# Fitting a nanobody to a β-sheet and its adjoining loop

A β-sheet surface poses a chemical problem: it usually offers no deep pocket, and its nonpolar side chains lie among polar and charged groups that are costly to strip of water. The site considered here, on a DUF2188 domain-containing protein from Rhodococcus, spreads such a mixture over several strands and a loop. All structures and outcomes below come from computational prediction, and real binding may differ.

Target sequence: MANSAHVTYESFATTWKVTLNGNVTDRQNTKADAINVARRRLQAVGGGELVIHNKDGSISGKDTIAPGNDPSSIPG

Starting nanobody (VHH): QVQLQESGGGLVQAGGSLRLSCAVSGSTSNLLGMGWYRQAPGKQREFVASIASDGFTVYRDSVKGRFTISRDNAKNTVYLQMNSLKPEDTAVYYCNAVLRGPGGGGGAILYWGQGTQVTVSS

Residues are numbered sequentially along each chain, without an antibody numbering scheme. Initially, the binder's Leu32 (CDR1), Asp54 and Phe56 (CDR2), and Arg100 (CDR3) meet the strands. Its Tyr37 and Phe47 (framework), Ser50 and Val58 (CDR2), and Val98 (CDR3) meet the target loop from Asp56 to Ile59. Each round makes substitutions in the parent, the best binder so far, and is judged against it.

## 1. Arg100→Ala and Gly105→Pro

With Arg100→Ala and Gly105→Pro in CDR3, the modelled interface improves, and both are carried forward. Arg100 hydrogen-bonds to the backbone of target Lys62 but also brings two positive charges together. Ala100 makes no lasting contact, while Pro105, unlike the glycine, rests against target Asp63. Relief of repulsion, new packing or a stiffer loop could each contribute.

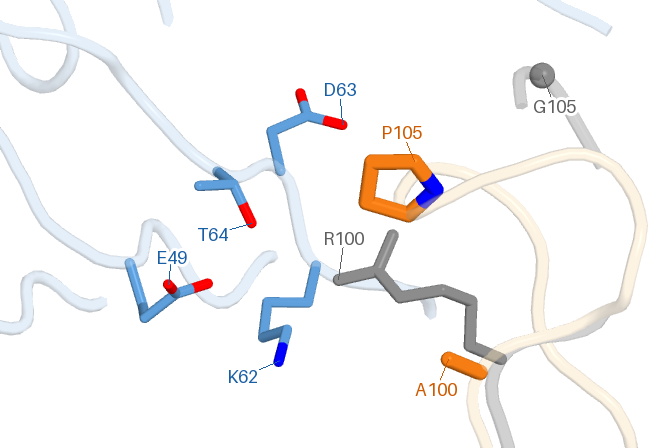
Arg100→Ala and Gly105→Pro near target Lys62 and Asp63, with old side chains gray, new ones orange and target residues blue. Here and below, any dashes link polar atoms that lie close in one sampled model; the discussion ignores those that don't recur across predictions.

## 2. Val58→Tyr

Val58→Tyr makes the modelled interface deteriorate sharply. Valine lies against target Gly57. Tyrosine keeps that contact, reaches target Thr8 and hydrogen-bonds to the backbone of target Tyr9. These apparent gains do not explain the result, and valine stays.

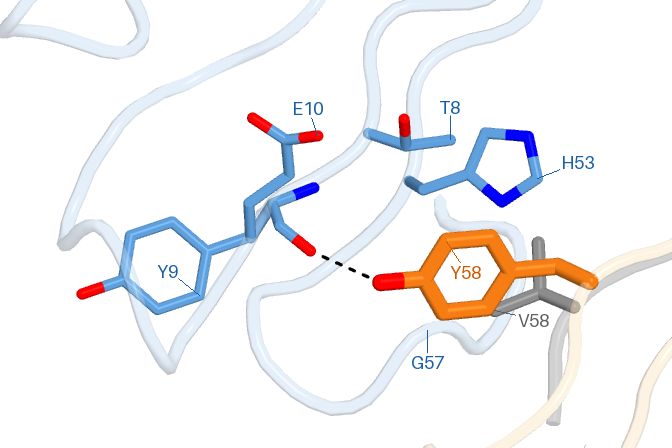
Val58→Tyr beside target Thr8, Tyr9 and Gly57.

## 3. Asp54→Tyr and Phe56→Tyr

Pairing Asp54→Tyr with Phe56→Tyr causes a large deterioration. In the parent, Asp54 hydrogen-bonds to target Ser4 and His6, while Phe56 covers target His6, Thr8, Thr19 and His53. The variant cannot be placed reliably and is dropped. Lost hydrogen bonds or a poorly accommodated hydroxyl might be responsible.

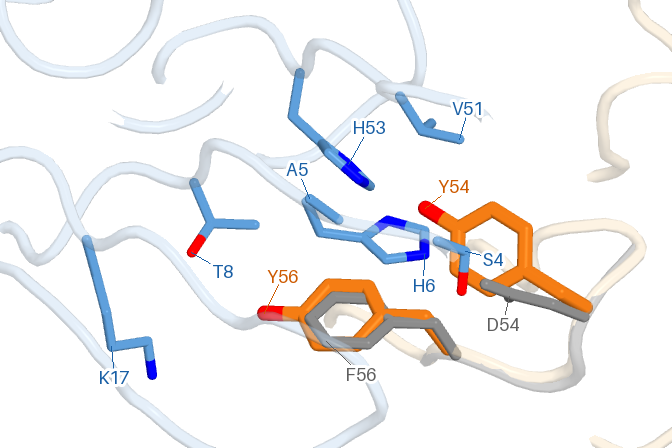
Asp54→Tyr and Phe56→Tyr overlaid on the parent's pose, near target Ser4, His6, Thr8 and His53.

## 4. Leu32→Glu and Ala52→Asn

The modelled interface deteriorates greatly with Leu32→Glu and Ala52→Asn, so neither is kept. Leu32 lies against target Gly61 and Lys62, and Ala52 in CDR2 grazes target His6 and Ile59. No dependable pose emerges for the variant. Both substitutions add polar groups that may be costly to bury, but their effects cannot be separated.

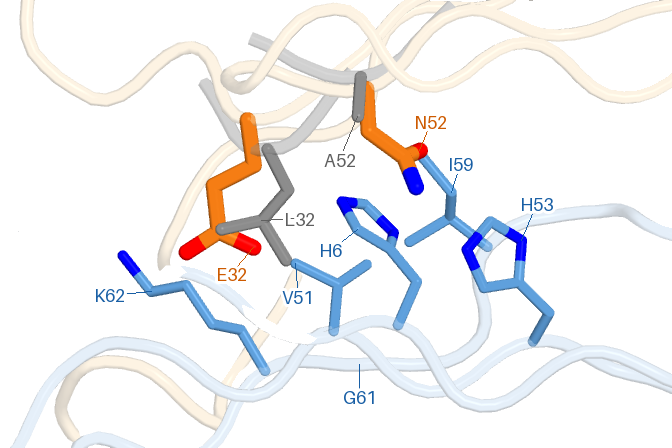
Leu32→Glu and Ala52→Asn on the parent's pose, with target His6, Ile59, Gly61 and Lys62.

## 5. Phe56→Asn

After Phe56→Asn, the modelled interface is far poorer, and the parent stands. Of the ring's four target partners, asparagine retains only His6. A small amide probably cannot replace a broad aromatic face that spans neighboring strands.

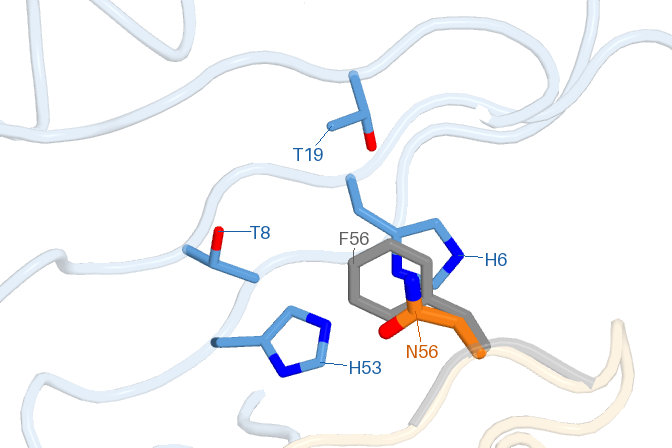
Phe56→Asn among target His6, Thr8, Thr19 and His53.

## 6. Leu32→Asp and Pro105→Asp

Leu32→Asp with Pro105→Asp brings a severe deterioration, and both are discarded. Between them, the original residues cover target Gly61 through Asp63, whereas the variant has no trustworthy placement. Although target Lys62 could attract a carboxylate, lost nonpolar packing or repulsion from target Asp63 may outweigh that attraction.

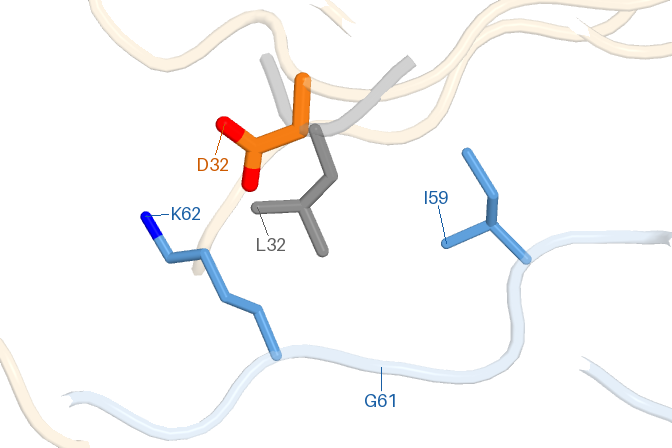
Leu32→Asp on the parent's pose, beside target Ile59, Gly61 and Lys62.

## 7. Gly33→Ala

Gly33→Ala adds one methyl group to CDR1, and the modelled interface deteriorates steeply. Glycine only brushes target Ile59, yet with alanine the binder's position becomes uncertain. Tight space or a backbone shape that favors glycine could account for this. Gly33 stays.

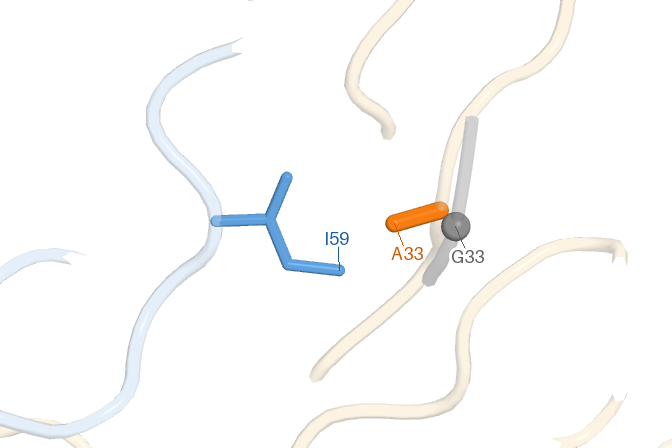
Gly33→Ala next to target Ile59.

## 8. Phe56→Lys

Phe56→Lys leaves the modelled interface much worse and is not adopted. The ring's packing across the target strands gives way to an unresolved pose. Flexible, charged lysine is presumably a poor match for histidines and threonines that a flat ring can cover.

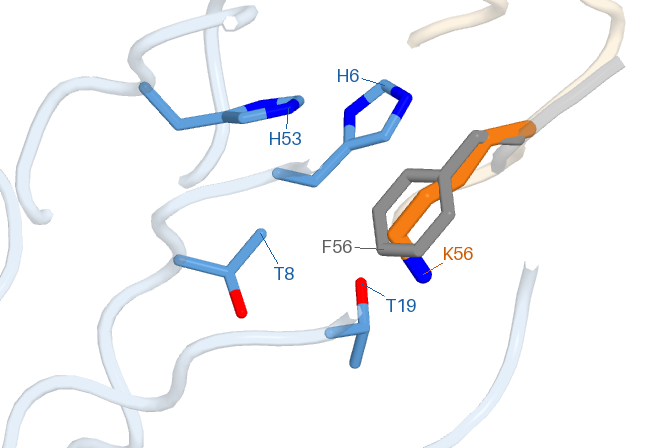
Phe56→Lys with target His6, Thr8, Thr19 and His53.

## 9. Val98→Ile and Gly106→Trp

When CDR3 takes Val98→Ile and Gly106→Trp, the modelled interface deteriorates. In this parent, Val98 only skims target Ile59, and Gly106 skims target Ser60 through Lys62. Ile98 sits more fully against Ile59, and Trp106 reaches target Ile35 and Ile52. The added hydrophobic contact leaves the decline unexplained, and the pair is dropped.

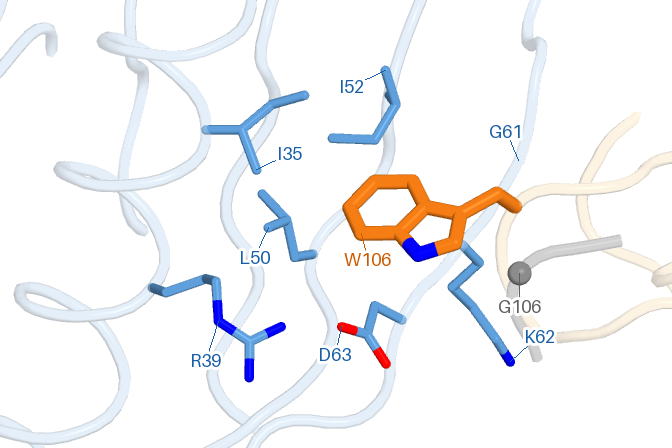
Gly106→Trp near target Ile35, Ile52, Gly61 and Lys62.

## 10. Phe56→Leu

A large deterioration follows Phe56→Leu, so phenylalanine remains. Leucine holds target His6 and Thr19 but loses Thr8 and His53. New packing elsewhere, of binder Leu32 and Val98 against target Ile59 and binder Pro105 against target Ile52, does not compensate. Position 56 appears to need the ring's shape and reach as well as its hydrophobicity.

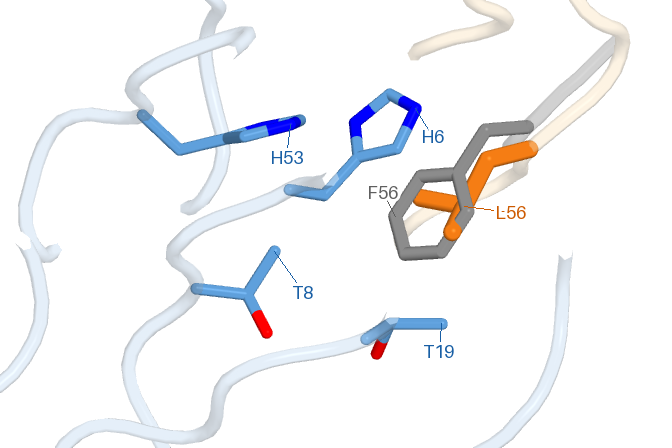
Phe56→Leu facing target His6, Thr8, Thr19 and His53.

## 11. Leu32→Gln

With Leu32→Gln, the modelled interface deteriorates badly, and the parent is retained. The binder adopts a different pose, in which residue 32 leaves target Gly61 and Lys62 for faint contact with target Gln43 and Ala44. Glutamine is close to leucine in size, which points to polarity as the likely problem.

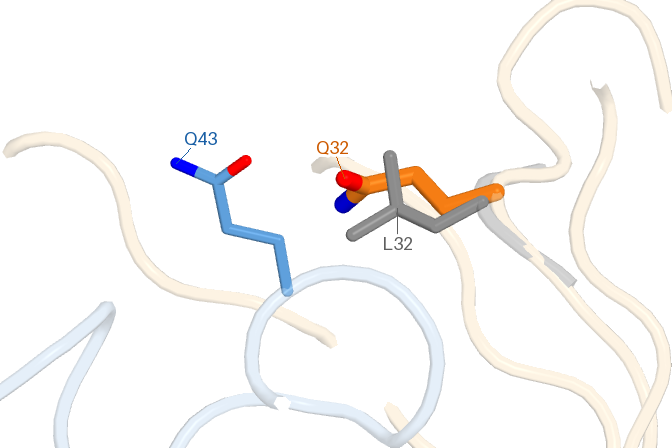
Leu32→Gln near target Gln43, with the parent overlaid on the variant's pose.

## 12. Gly101→Ser

Gly101→Ser in CDR3 improves the modelled interface and joins the parent. Neither residue makes persistent contact with the target, but binder Leu32 gains packing against target Ile59. The effect may be indirect, since serine restricts the backbone more than glycine and could help settle the loops.

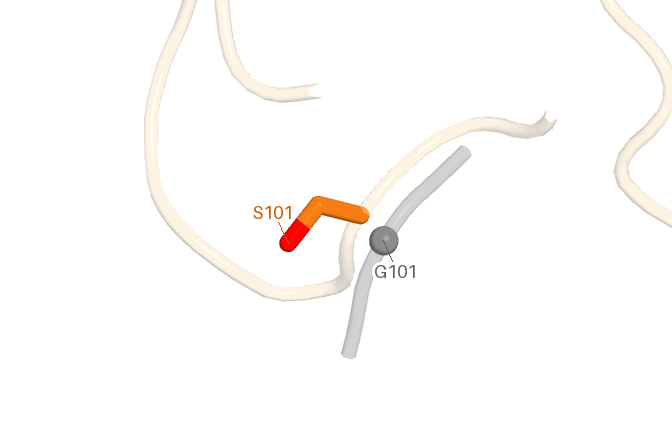
Gly101→Ser, with no target residue close enough to be drawn.

## 13. Val98→Phe

Val98→Phe produces a far poorer modelled interface and is set aside. Valine sits against target Ile59, while the phenylalanine variant finds no convincing arrangement. The ring is plausibly too bulky for the space beside the target loop.

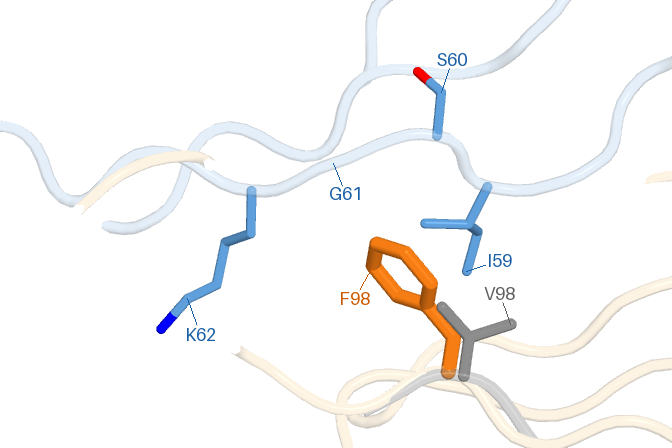
Val98→Phe alongside target Ile59, Ser60, Gly61 and Lys62.

## 14. Leu32→Ile

The modelled interface improves with Leu32→Ile, which is carried forward. Isoleucine preserves the contacts with target Ile59, Gly61 and Lys62 and adds target Val51. Because the two residues are isomers, the gain probably comes from shape: branching nearer the backbone seems to fit this nonpolar patch better.

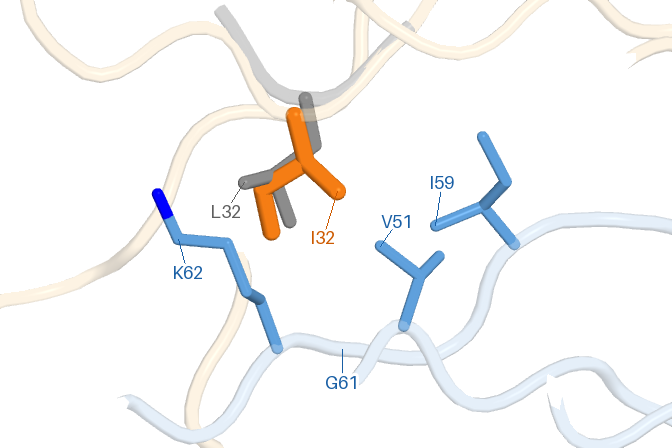
Leu32→Ile among target Val51, Ile59, Gly61 and Lys62.

## 15. Ile32→Arg

Ile32→Arg makes the modelled interface deteriorate severely, and isoleucine stays. Its fit against target Val51, Ile59, Gly61 and Lys62 is replaced by an uncertain pose. A long cation likely suits neither the nonpolar patch nor the neighboring lysine.

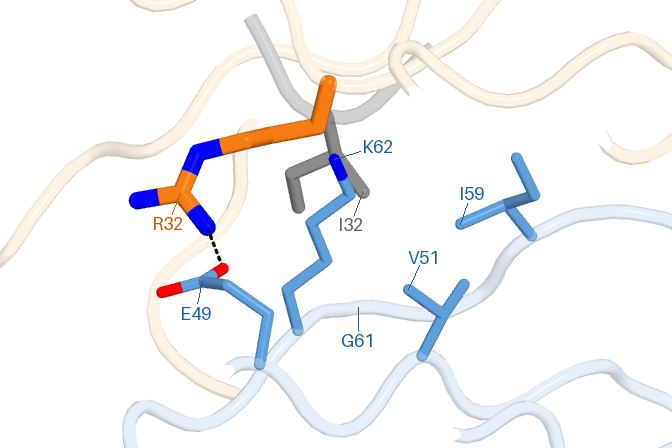
Ile32→Arg near target Glu49, Val51, Ile59 and Lys62.

## 16. Ala52→Ile

With Ala52→Ile, the modelled interface deteriorates, so alanine is kept. Alanine lightly touches target His6 and Ile59, whereas isoleucine lies against both, along with target Val51 and His53. Binder Tyr37 also gains packing against target Ser58. The contacts alone do not explain the loss, though crowding is possible.

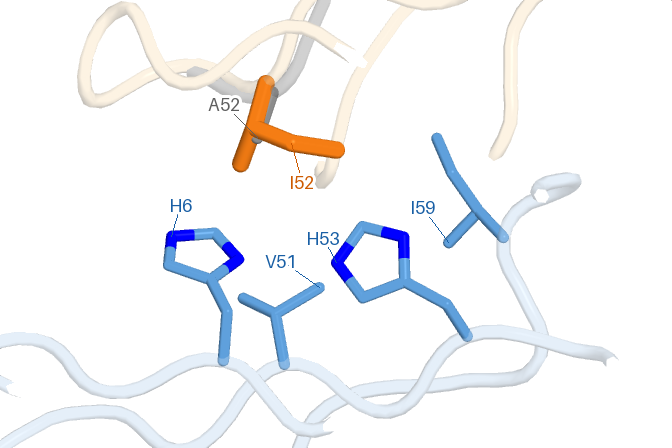
Ala52→Ile beside target His6, Val51, His53 and Ile59.

## What this target wants from a binder

The best design comes from round 14 and carries Leu32→Ile, Arg100→Ala, Gly101→Ser and Gly105→Pro. Its modelled interface is greatly improved over the start and is predicted with confidence.

Final sequence: QVQLQESGGGLVQAGGSLRLSCAVSGSTSNLIGMGWYRQAPGKQREFVASIASDGFTVYRDSVKGRFTISRDNAKNTVYLQMNSLKPEDTAVYYCNAVLASPGGPGGAILYWGQGTQVTVSS

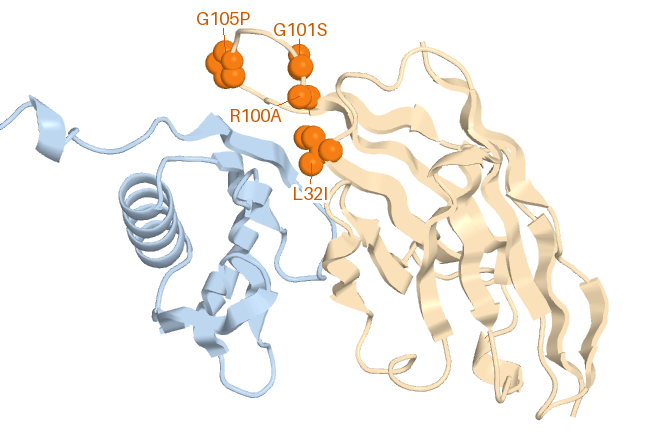
The final complex, with the target pale blue, the binder pale orange and side chains that differ from the start as orange spheres.

On the strands, the predictions favor two nonpolar binder residues: aromatic Phe56 across target His6, Thr8, Thr19 and His53, and branched Ile32 against target Val51, Ile59, Gly61 and Lys62. Nearby, binder Asp54 hydrogen-bonds to target Ser4 and His6.

Along the target loop, binder Phe47 covers Asp56 through Ser58, while the compact binder residues Val58 and Val98 meet Gly57 and Ile59, respectively. Hydrogen bonds link binder Ser50 to the backbone of target Gly57, and binder Asp61 to target Ser11. No round tests binder positions 47, 50 or 61.

In CDR3, the predictions favor Ser101 and the combination of Ala100 with Pro105, perhaps for a steadier loop with less repulsion from target Lys62. They disfavor polar or charged residues at binder position 32, loss of the ring at 56, and the larger side chains tried at 33, 52 and 58, as well as phenylalanine at 98. On this surface, a well-matched shape appears to matter more than additional contacts.